Engineer: The target is propanediol utilization protein PduA: MAKVSEALGMIETKGFISLVEACDAMMKAANVQFMGWDKVGSGLCSAFVTGDVAAVKAATDAGAAAAGRVGEVVSVQVIPRPHEDIAKILKTPPAKK

The starting antibody Fv, with each chain numbered sequentially, is: VH: EVQLVQSGAEVKKPGESLNISCKASGYTFTKYAIAWVRQLPGKGLEWMGIILPLSSNARYSPSFQGQVTISADKSISTAYLQWRSLKASDSAVYYCARADDDNFAFDLWGRGTLVTVSS VL: QSVLTQPPSVSGAPGQRVTISCAGSSSDMDDDSLVYWYQQLPGTAPKLLIYGNDKRASGVPDRFSGSKSGTSASLAITGLQAEDEADYYCQSLTIGVNFKQVFGTGTKVTVL

The two are predicted to dock like this:
Amino acid sequence: MAKVSEALGMIETKGFISLVEACDAMMKAANVQFMGWDKVGSGLCSAFVTGDVAAVKAATDAGAAAAGRVGEVVSVQVIPRPHEDIAKILKTPPAKK
Amino acid sequence: EVQLVQSGAEVKKPGESLNISCKASGYTFTKYAIAWVRQLPGKGLEWMGIILPLSSNARYSPSFQGQVTISADKSISTAYLQWRSLKASDSAVYYCARADDDNFAFDLWGRGTLVTVSS
Amino acid sequence: QSVLTQPPSVSGAPGQRVTISCAGSSSDMDDDSLVYWYQQLPGTAPKLLIYGNDKRASGVPDRFSGSKSGTSASLAITGLQAEDEADYYCQSLTIGVNFKQVFGTGTKVTVL
């Protein structure tokens, strides 16, 4: 039975330095694919990963811990089975970026 | 005064090692990233890499990966750019610049370190 | 090749408007990337002009403006003055697996 990456993980930080640390730790901690990042405004930055649920949870846990050591983590979210419309809204092509 | 103070000009021979420094003063060193930027004679700016001093996590441009080492010593608020073995093609001006957390803009630059490598 | 393309030079008379284009591949500049602009006077370190695509750094006159659309960006200088004669560099920031910052090739602005 083949596994398909379906879960979506997100980390929101206050500031770029925390986001960079989060992204590095997320991708080192588990087999996830980087979906993209966005600067939301008021100093808030977000990054997104996809993969199986266990990998996404492990990645976002590691990312939040790493970002928290250098700055503020505003939110962490894991959507185990995102609706396909949510993926279209993000518009960030995986892997190509 | 808020500034980045770079080490002085260097005249070296091919094969010699070199460590140039960038000392921050007047601000909290660990709240900013430090990038190194090369400018070859008469040429444009090249991003070499960046270090996040609090974690000591460094990232490099593919063109410079394995060519130099970027490091930081938090206890003396100093970033470093190091060569194990210099080449004549390393002759350039090297700038350090900090990136702020809110915008990641290089809002403060050192004056540059001229490195001349010749036999 | 990780470099953003700029024209080698642009020129204008005092009081005129000049624009400097900056373009990259999608791997060097995409919709989510941020663009910055720097001015370098001869023999000096670069100075920040524009950050976050279109925001002026402190002390930068409002005759400098930036914009970005997709994989391209532009710096406009209106009311061109003699002291604007310098080299100008765009720079992109991309985060994630491909975290990198990429400078443009540079544009010499000449005031006629």

Analyst: Every structure and every effect on binding here is a computational prediction, not a measurement.

Engineer: What does heavy p.Asp101Glu do in CDR-H3?

Analyst: The mutant ranks lower than the starting design. The aspartate side chain hydrogen-bonds to the backbone of target Phe16 and Ile17, at the start of a helix, and rests against target Gly15 and Ile17. Glutamate keeps only a backbone-to-backbone bond with Phe16. Exposed amides at a helix start suit a carboxylate, but the extra methylene probably puts this one out of register.

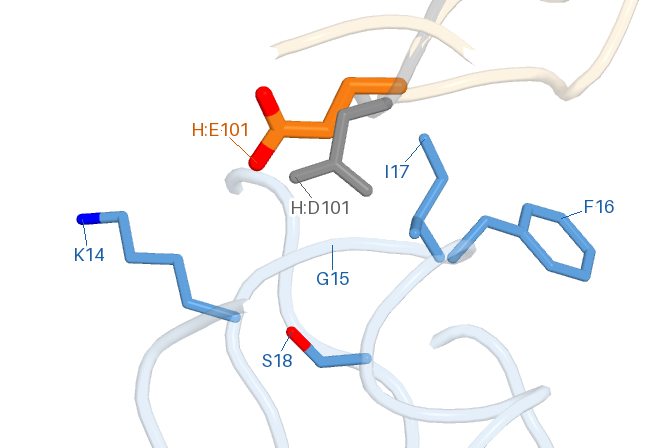
Heavy p.Asp101Glu beside target Gly15, Phe16 and Ile17, with the old side chain gray, the new one orange and target residues blue. Here and below, any dashes link polar atoms that lie close in one sampled model; some don't hold up in repeat predictions, and the text doesn't count them.

Engineer: And light p.Asp30Gly, in CDR-L1?

Analyst: It is a predicted gain and becomes the incumbent. Neither residue makes a lasting target contact. Elsewhere, heavy Leu52 trades target Val20 for Ile17, and light Val97 loses target Met27. These shifts don't clearly explain the gain, though glycine may let the loop settle more comfortably.

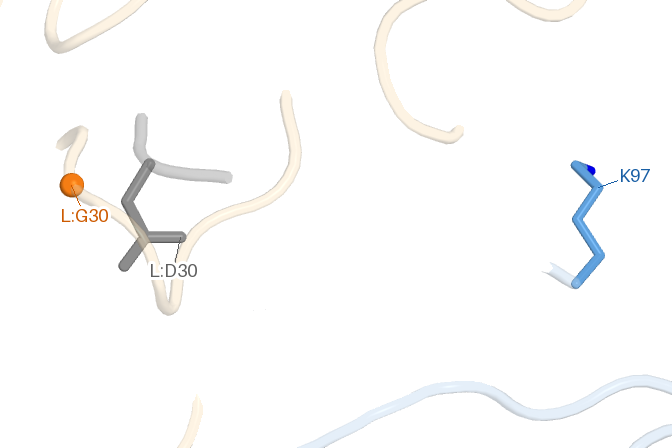
Light p.Asp30Gly, shown with target Lys97.

Engineer: With that glycine carried forward, what about heavy p.Asn103Tyr?

Analyst: The modelled interaction gets weaker. This CDR-H3 asparagine only grazes target Phe16 and Lys39. Tyrosine lies against Lys39, and heavy Asp102 gains a salt bridge to that lysine, but light Ile95 loses target Leu19. The lost hydrophobic contact may outweigh the additions.

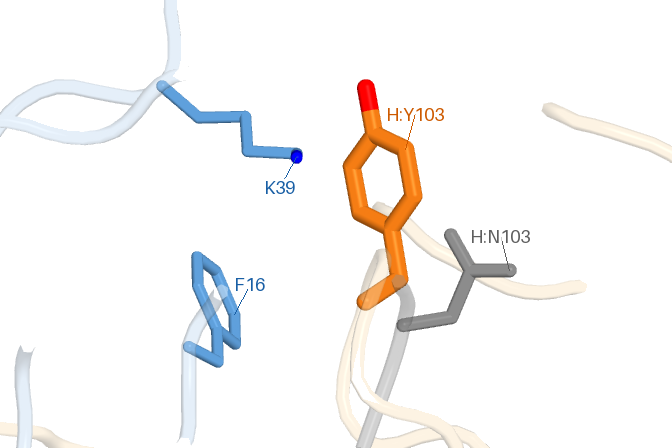
Heavy p.Asn103Tyr with target Phe16 and Lys39.

Engineer: How does heavy p.Asp101Leu fare?

Analyst: It ranks far lower. The prediction cannot place the binder reliably, so there are no new contacts to interpret. Leucine resembles aspartate in shape, but its side chain cannot hydrogen-bond to the target backbone, a plausible cause.

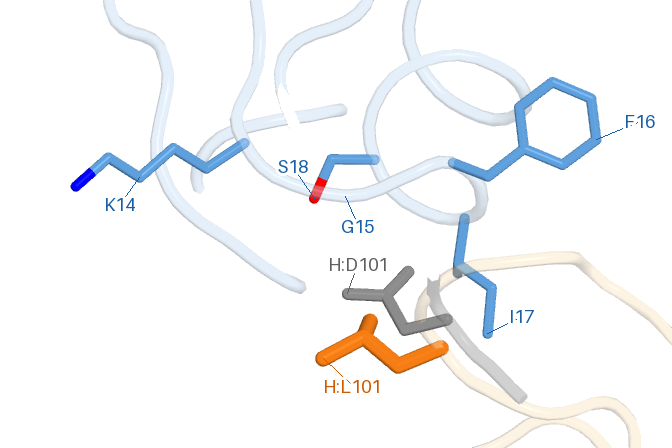
Heavy p.Asp101Leu with target Lys14 through Ser18.

Engineer: What happens with light p.Phe99Tyr in CDR-L3?

Analyst: This mutant is predicted to bind more weakly. Either ring sits against target Val20, while heavy Arg59 loses its packing against target Asp24. The hydroxyl may be unwelcome beside a nonpolar valine, but the contacts don't establish that.

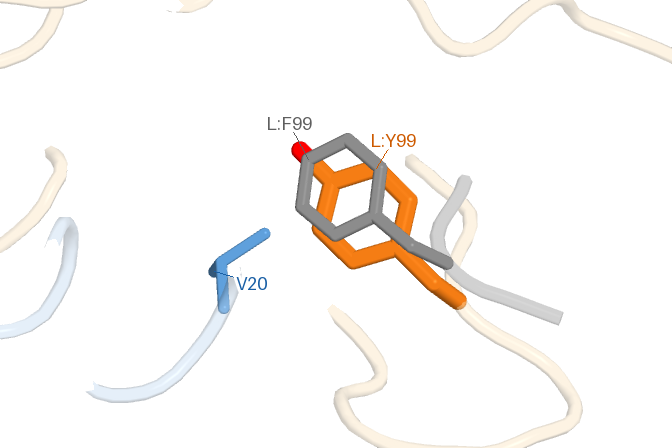
Light p.Phe99Tyr beside target Val20.

Engineer: What about heavy p.Asp101His + light p.Gly96Asp?

Analyst: Together they give a large predicted loss. Histidine makes backbone-to-backbone bonds with target Phe16 and Ile17 and a hydrogen bond to Ser18, but aspartate's side-chain bonds to the backbone vanish. Light Asp96, in CDR-L3, leans on target Phe34, which glycine only skimmed. Heavy Asn57 also loses its bond to target Glu21, and light Leu93 leaves target Phe16. I suspect the missing heavy-chain carboxylate, though neither edit is isolated.

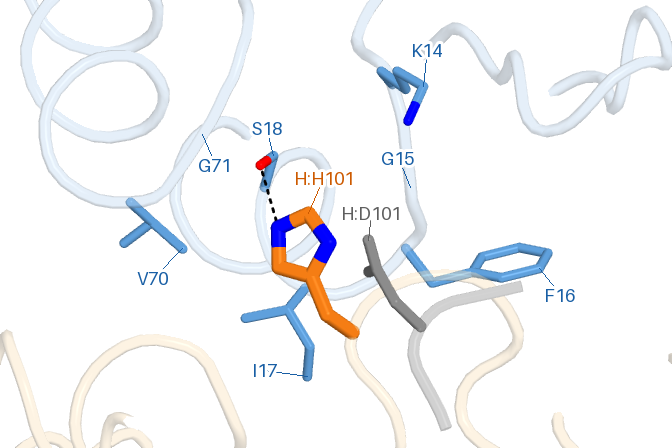
Heavy p.Asp101His with target Phe16, Ile17, Ser18 and Val70.

Engineer: And light p.Asp31Asn + light p.Leu34Ile, both in CDR-L1?

Analyst: The pair ranks lower. Light Asn31 brushes target Lys91, where aspartate had no regular partner. Isoleucine retains leucine's contacts with target Phe16 and Trp37, but light Ile95 loses target Leu19. Branching nearer the backbone might disturb this hydrophobic cluster, but either edit could be responsible.

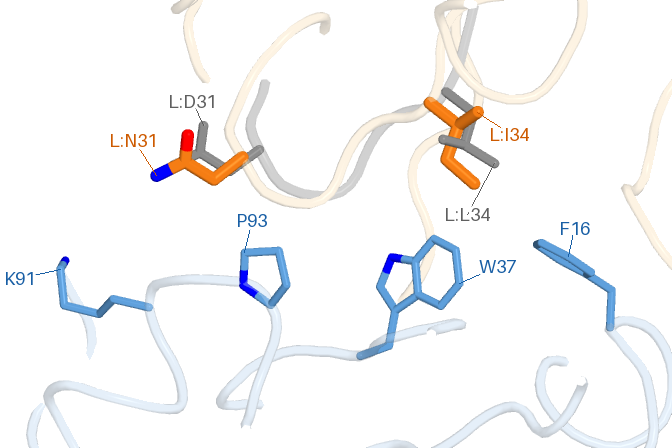
Light p.Asp31Asn + light p.Leu34Ile with target Phe16, Trp37 and Lys91.

Engineer: What does heavy p.Asp101Glu do with light Gly30 present?

Analyst: The modelled interaction gets much weaker than the incumbent's. Glutamate still touches target Ile17 but makes none of aspartate's hydrogen bonds. Heavy Leu52 loses target Ile17, and heavy Asn57 switches from target Glu21 to Asp24. Charge alone seems insufficient without the proper reach.

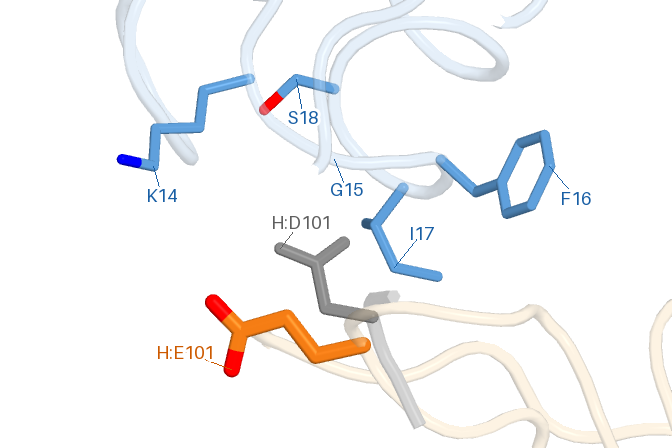
Heavy p.Asp101Glu with target Lys14 through Ser18.

Engineer: How about light p.Asp32Ser?

Analyst: The ranking is essentially unchanged, so the incumbent stays. This CDR-L1 residue hydrogen-bonds to target Trp37 through its own backbone, and serine preserves that. Aspartate's packing against Trp37 disappears, apparently at little cost.

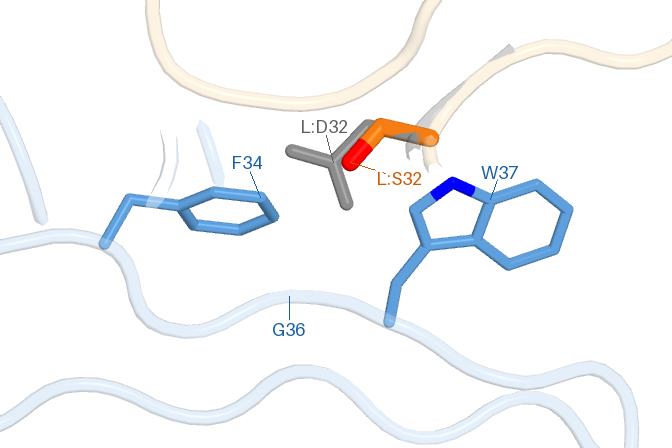
Light p.Asp32Ser with target Phe34, Gly36 and Trp37.

Engineer: What comes of light p.Leu93Ile in CDR-L3?

Analyst: A predicted loss. Leucine reaches target Phe16, whereas isoleucine holds no consistent contact, and light Ile95 slips off target Leu19. The isomers are similarly hydrophobic, so shape probably decides which can meet the ring.

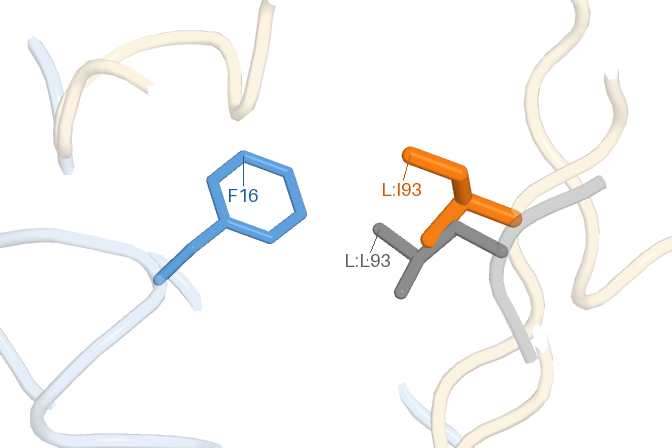
Light p.Leu93Ile beside target Phe16.

Engineer: And heavy p.Asp102Tyr in CDR-H3?

Analyst: It is predicted to bind more weakly. The bond from this residue's backbone to target Lys39 is lost. Tyrosine instead lies against target Ser42 and Gly43 and hydrogen-bonds to their backbone. Accommodating the ring there may strain the loop that carries heavy Asp101.

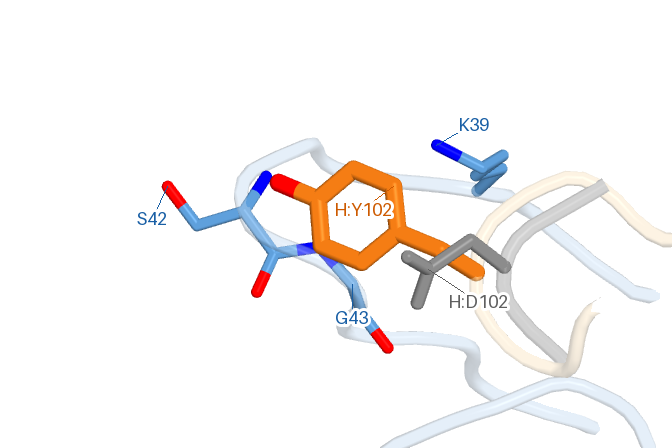
Heavy p.Asp102Tyr with target Lys39, Ser42 and Gly43.

Engineer: What about heavy p.Asn103Lys + heavy p.Phe104Leu?

Analyst: That mutant ranks far lower. Phenylalanine spans target Phe16 and Ile17, while leucine reaches only Phe16. Lysine grazes target Phe16 and loses asparagine's faint contact with target Lys39. Heavy Asn57 also loses its bond to target Glu21, and light Leu93 leaves target Phe16. Reduced hydrophobic coverage and repulsion between the lysines are both plausible, and I cannot separate them.

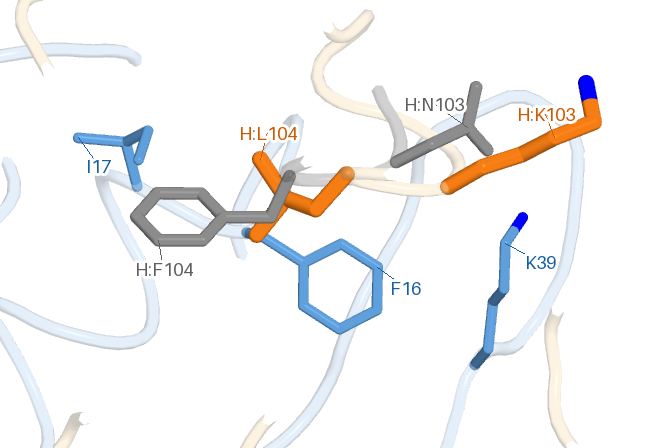
Heavy p.Asn103Lys + heavy p.Phe104Leu with target Phe16, Ile17 and Lys39.

Engineer: How does heavy p.Lys31Asp, in CDR-H1, compare?

Analyst: The modelled interaction weakens. Both residues make only glancing contact with target Ile17, so the contacts offer no explanation. Reversing the charge could have a longer-range effect.

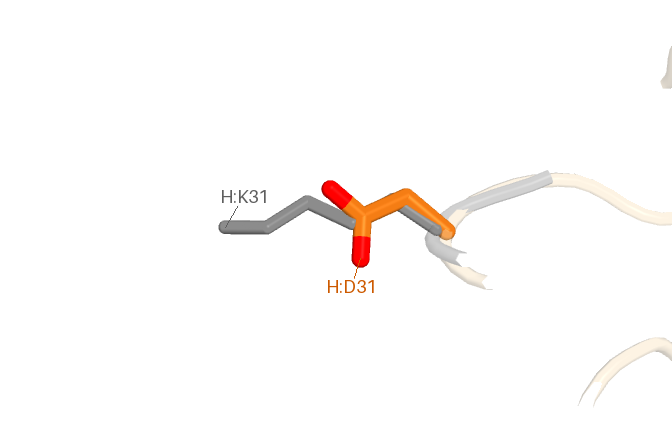
Heavy p.Lys31Asp, with no target residue near enough to draw.

Engineer: And heavy p.Ser55Thr in CDR-H2?

Analyst: It ranks about level and is not kept. Serine's hydrogen bond to target Glu21 goes, leaving threonine just brushing target Glu21 and Val70. Heavy Arg59 loses packing against target Asp24 but gains a salt bridge to Glu21, and light Ile95 reaches target Val20. These changes may cancel out.

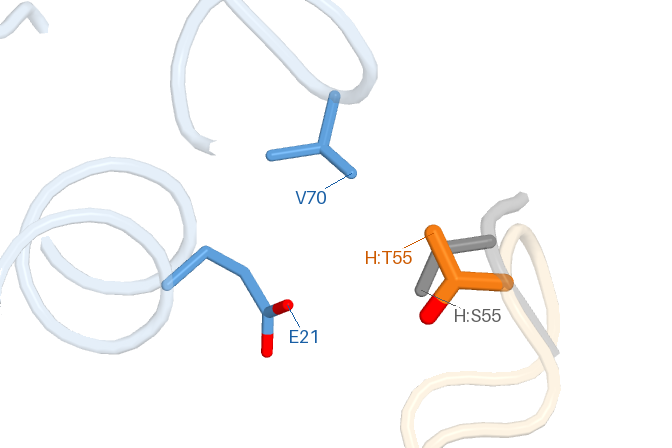
Heavy p.Ser55Thr with target Glu21 and Val70.

Engineer: What does heavy p.Asp102Glu give?

Analyst: Predicted binding holds steady, and aspartate stays. Glutamate loses the backbone bond to target Lys39 and only skims that region, while light Val97 regains target Met27. Losing that bond therefore seems insufficient to explain the tyrosine result, making ring bulk the likelier cause there.

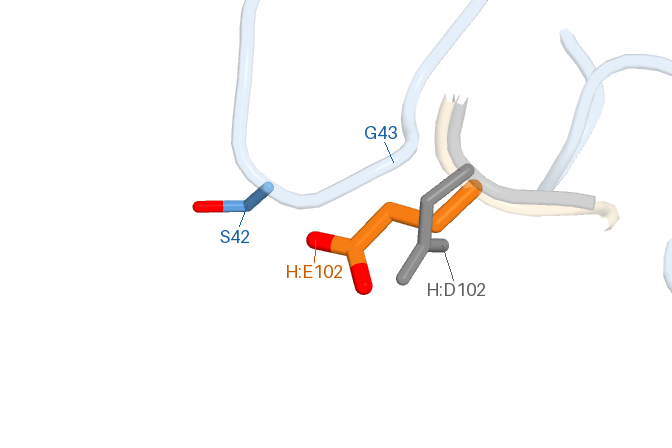
Heavy p.Asp102Glu with target Ser42 and Gly43.

Engineer: What about light p.Val97Pro in CDR-L3?

Analyst: The modelled interaction gets stronger, making this the incumbent. Valine contacts target Phe34, and proline meets both Phe34 and Met27. Its ring may stiffen the loop while fitting this nonpolar patch. Light Ile95 loses target Phe16 and Leu19, so losing Leu19, as several lower-ranked mutants do, is not decisive by itself.

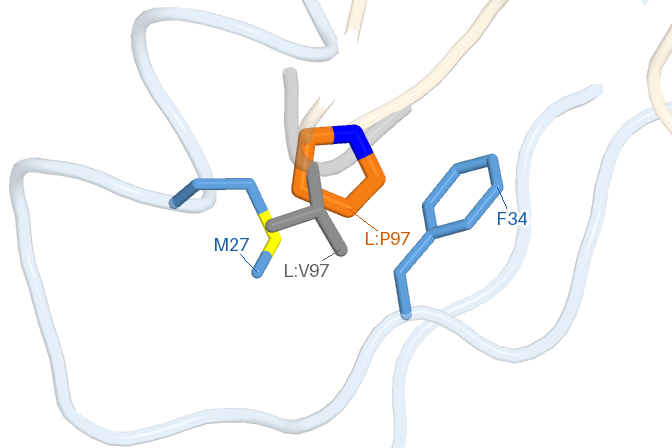
Light p.Val97Pro with target Met27 and Phe34.

Engineer: On that background, how does heavy p.Leu52Met + heavy p.Arg59His fare?

Analyst: It is predicted to bind more tightly, and both CDR-H2 edits are kept. Methionine retains leucine's contacts with target Ile17 and Glu21 and adds Val20. Histidine gives up arginine's salt bridge to target Asp24, still rests against it, and hydrogen-bonds to target Glu21, which heavy Ser55 releases. Heavy Phe104 gains target Val20, and light Ile95 recovers target Phe16 and Leu19. The pair may seat the helix more snugly, though neither edit can be credited alone.

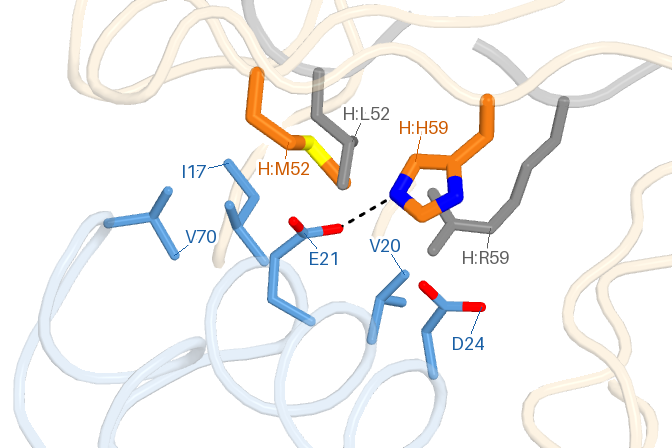
Heavy p.Leu52Met + heavy p.Arg59His with target Ile17, Val20, Glu21 and Asp24.

Engineer: And heavy p.Asp101Ile?

Analyst: The predicted loss is large. Isoleucine touches target Ile17 and makes backbone-to-backbone bonds with Phe16 and Ile17, but its side chain cannot replace aspartate's hydrogen bonds. Contact with target Gly15 goes, and light Ile95 loses target Cys23. Every substitution here is consistent with a need for a short carboxylate capping the helix.

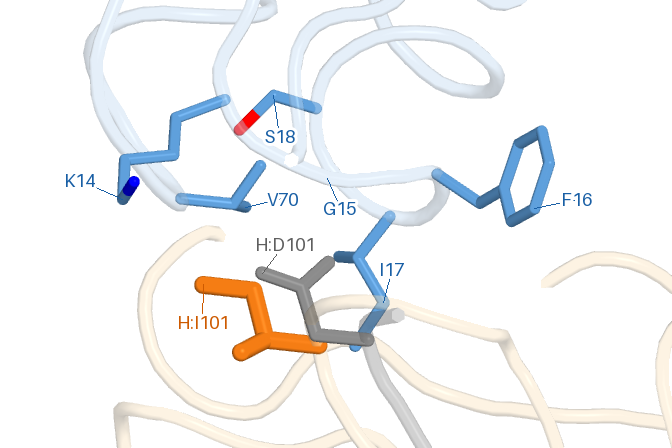
Heavy p.Asp101Ile with target Gly15, Phe16, Ile17 and Ser18.

Engineer: Which design ranks highest overall?

Analyst: The incumbent, carrying light p.Asp30Gly + light p.Val97Pro + heavy p.Leu52Met + heavy p.Arg59His. It ranks far higher than the start, and its interface is confidently predicted.

Its sequence is: VH: EVQLVQSGAEVKKPGESLNISCKASGYTFTKYAIAWVRQLPGKGLEWMGIIMPLSSNAHYSPSFQGQVTISADKSISTAYLQWRSLKASDSAVYYCARADDDNFAFDLWGRGTLVTVSS VL: QSVLTQPPSVSGAPGQRVTISCAGSSSDMGDDSLVYWYQQLPGTAPKLLIYGNDKRASGVPDRFSGSKSGTSASLAITGLQAEDEADYYCQSLTIGPNFKQVFGTGTKVTVL

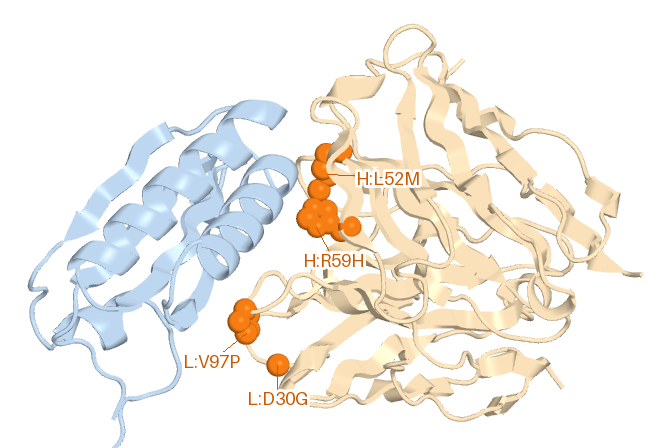
The whole final complex, with the target pale blue, the binder pale orange and side chains that differ from the start as orange spheres.

Engineer: What does this target want from a binder?

Analyst: Above all, the predictions favor aspartate at heavy 101, bonding to the backbone of target Phe16 and Ile17. Around it they favor closely fitted hydrophobic side chains. Heavy Phe104 and light Leu34, Leu93 and Ile95 surround target Phe16, light Phe99 meets target Val20, and light Pro97 meets target Phe34.

Along the helix, they favor heavy Met52 and His59 as a pair, offering a flexible nonpolar chain to target Ile17 and Val20 and, with heavy Asn57, hydrogen bonds to target Glu21. Glycine is preferred to aspartate at light 30 despite lacking a steady contact. Light Ser32, heavy Thr55 and heavy Glu102 are each tolerated without predicted benefit.

The predictions argue against replacing heavy Asp101, even with glutamate, and against tyrosine at heavy 102, heavy 103 or light 99, isoleucine at light 93, and aspartate at heavy 31. They also disfavor heavy Lys103 with Leu104, and light Asn31 with Ile34, judged only as pairs.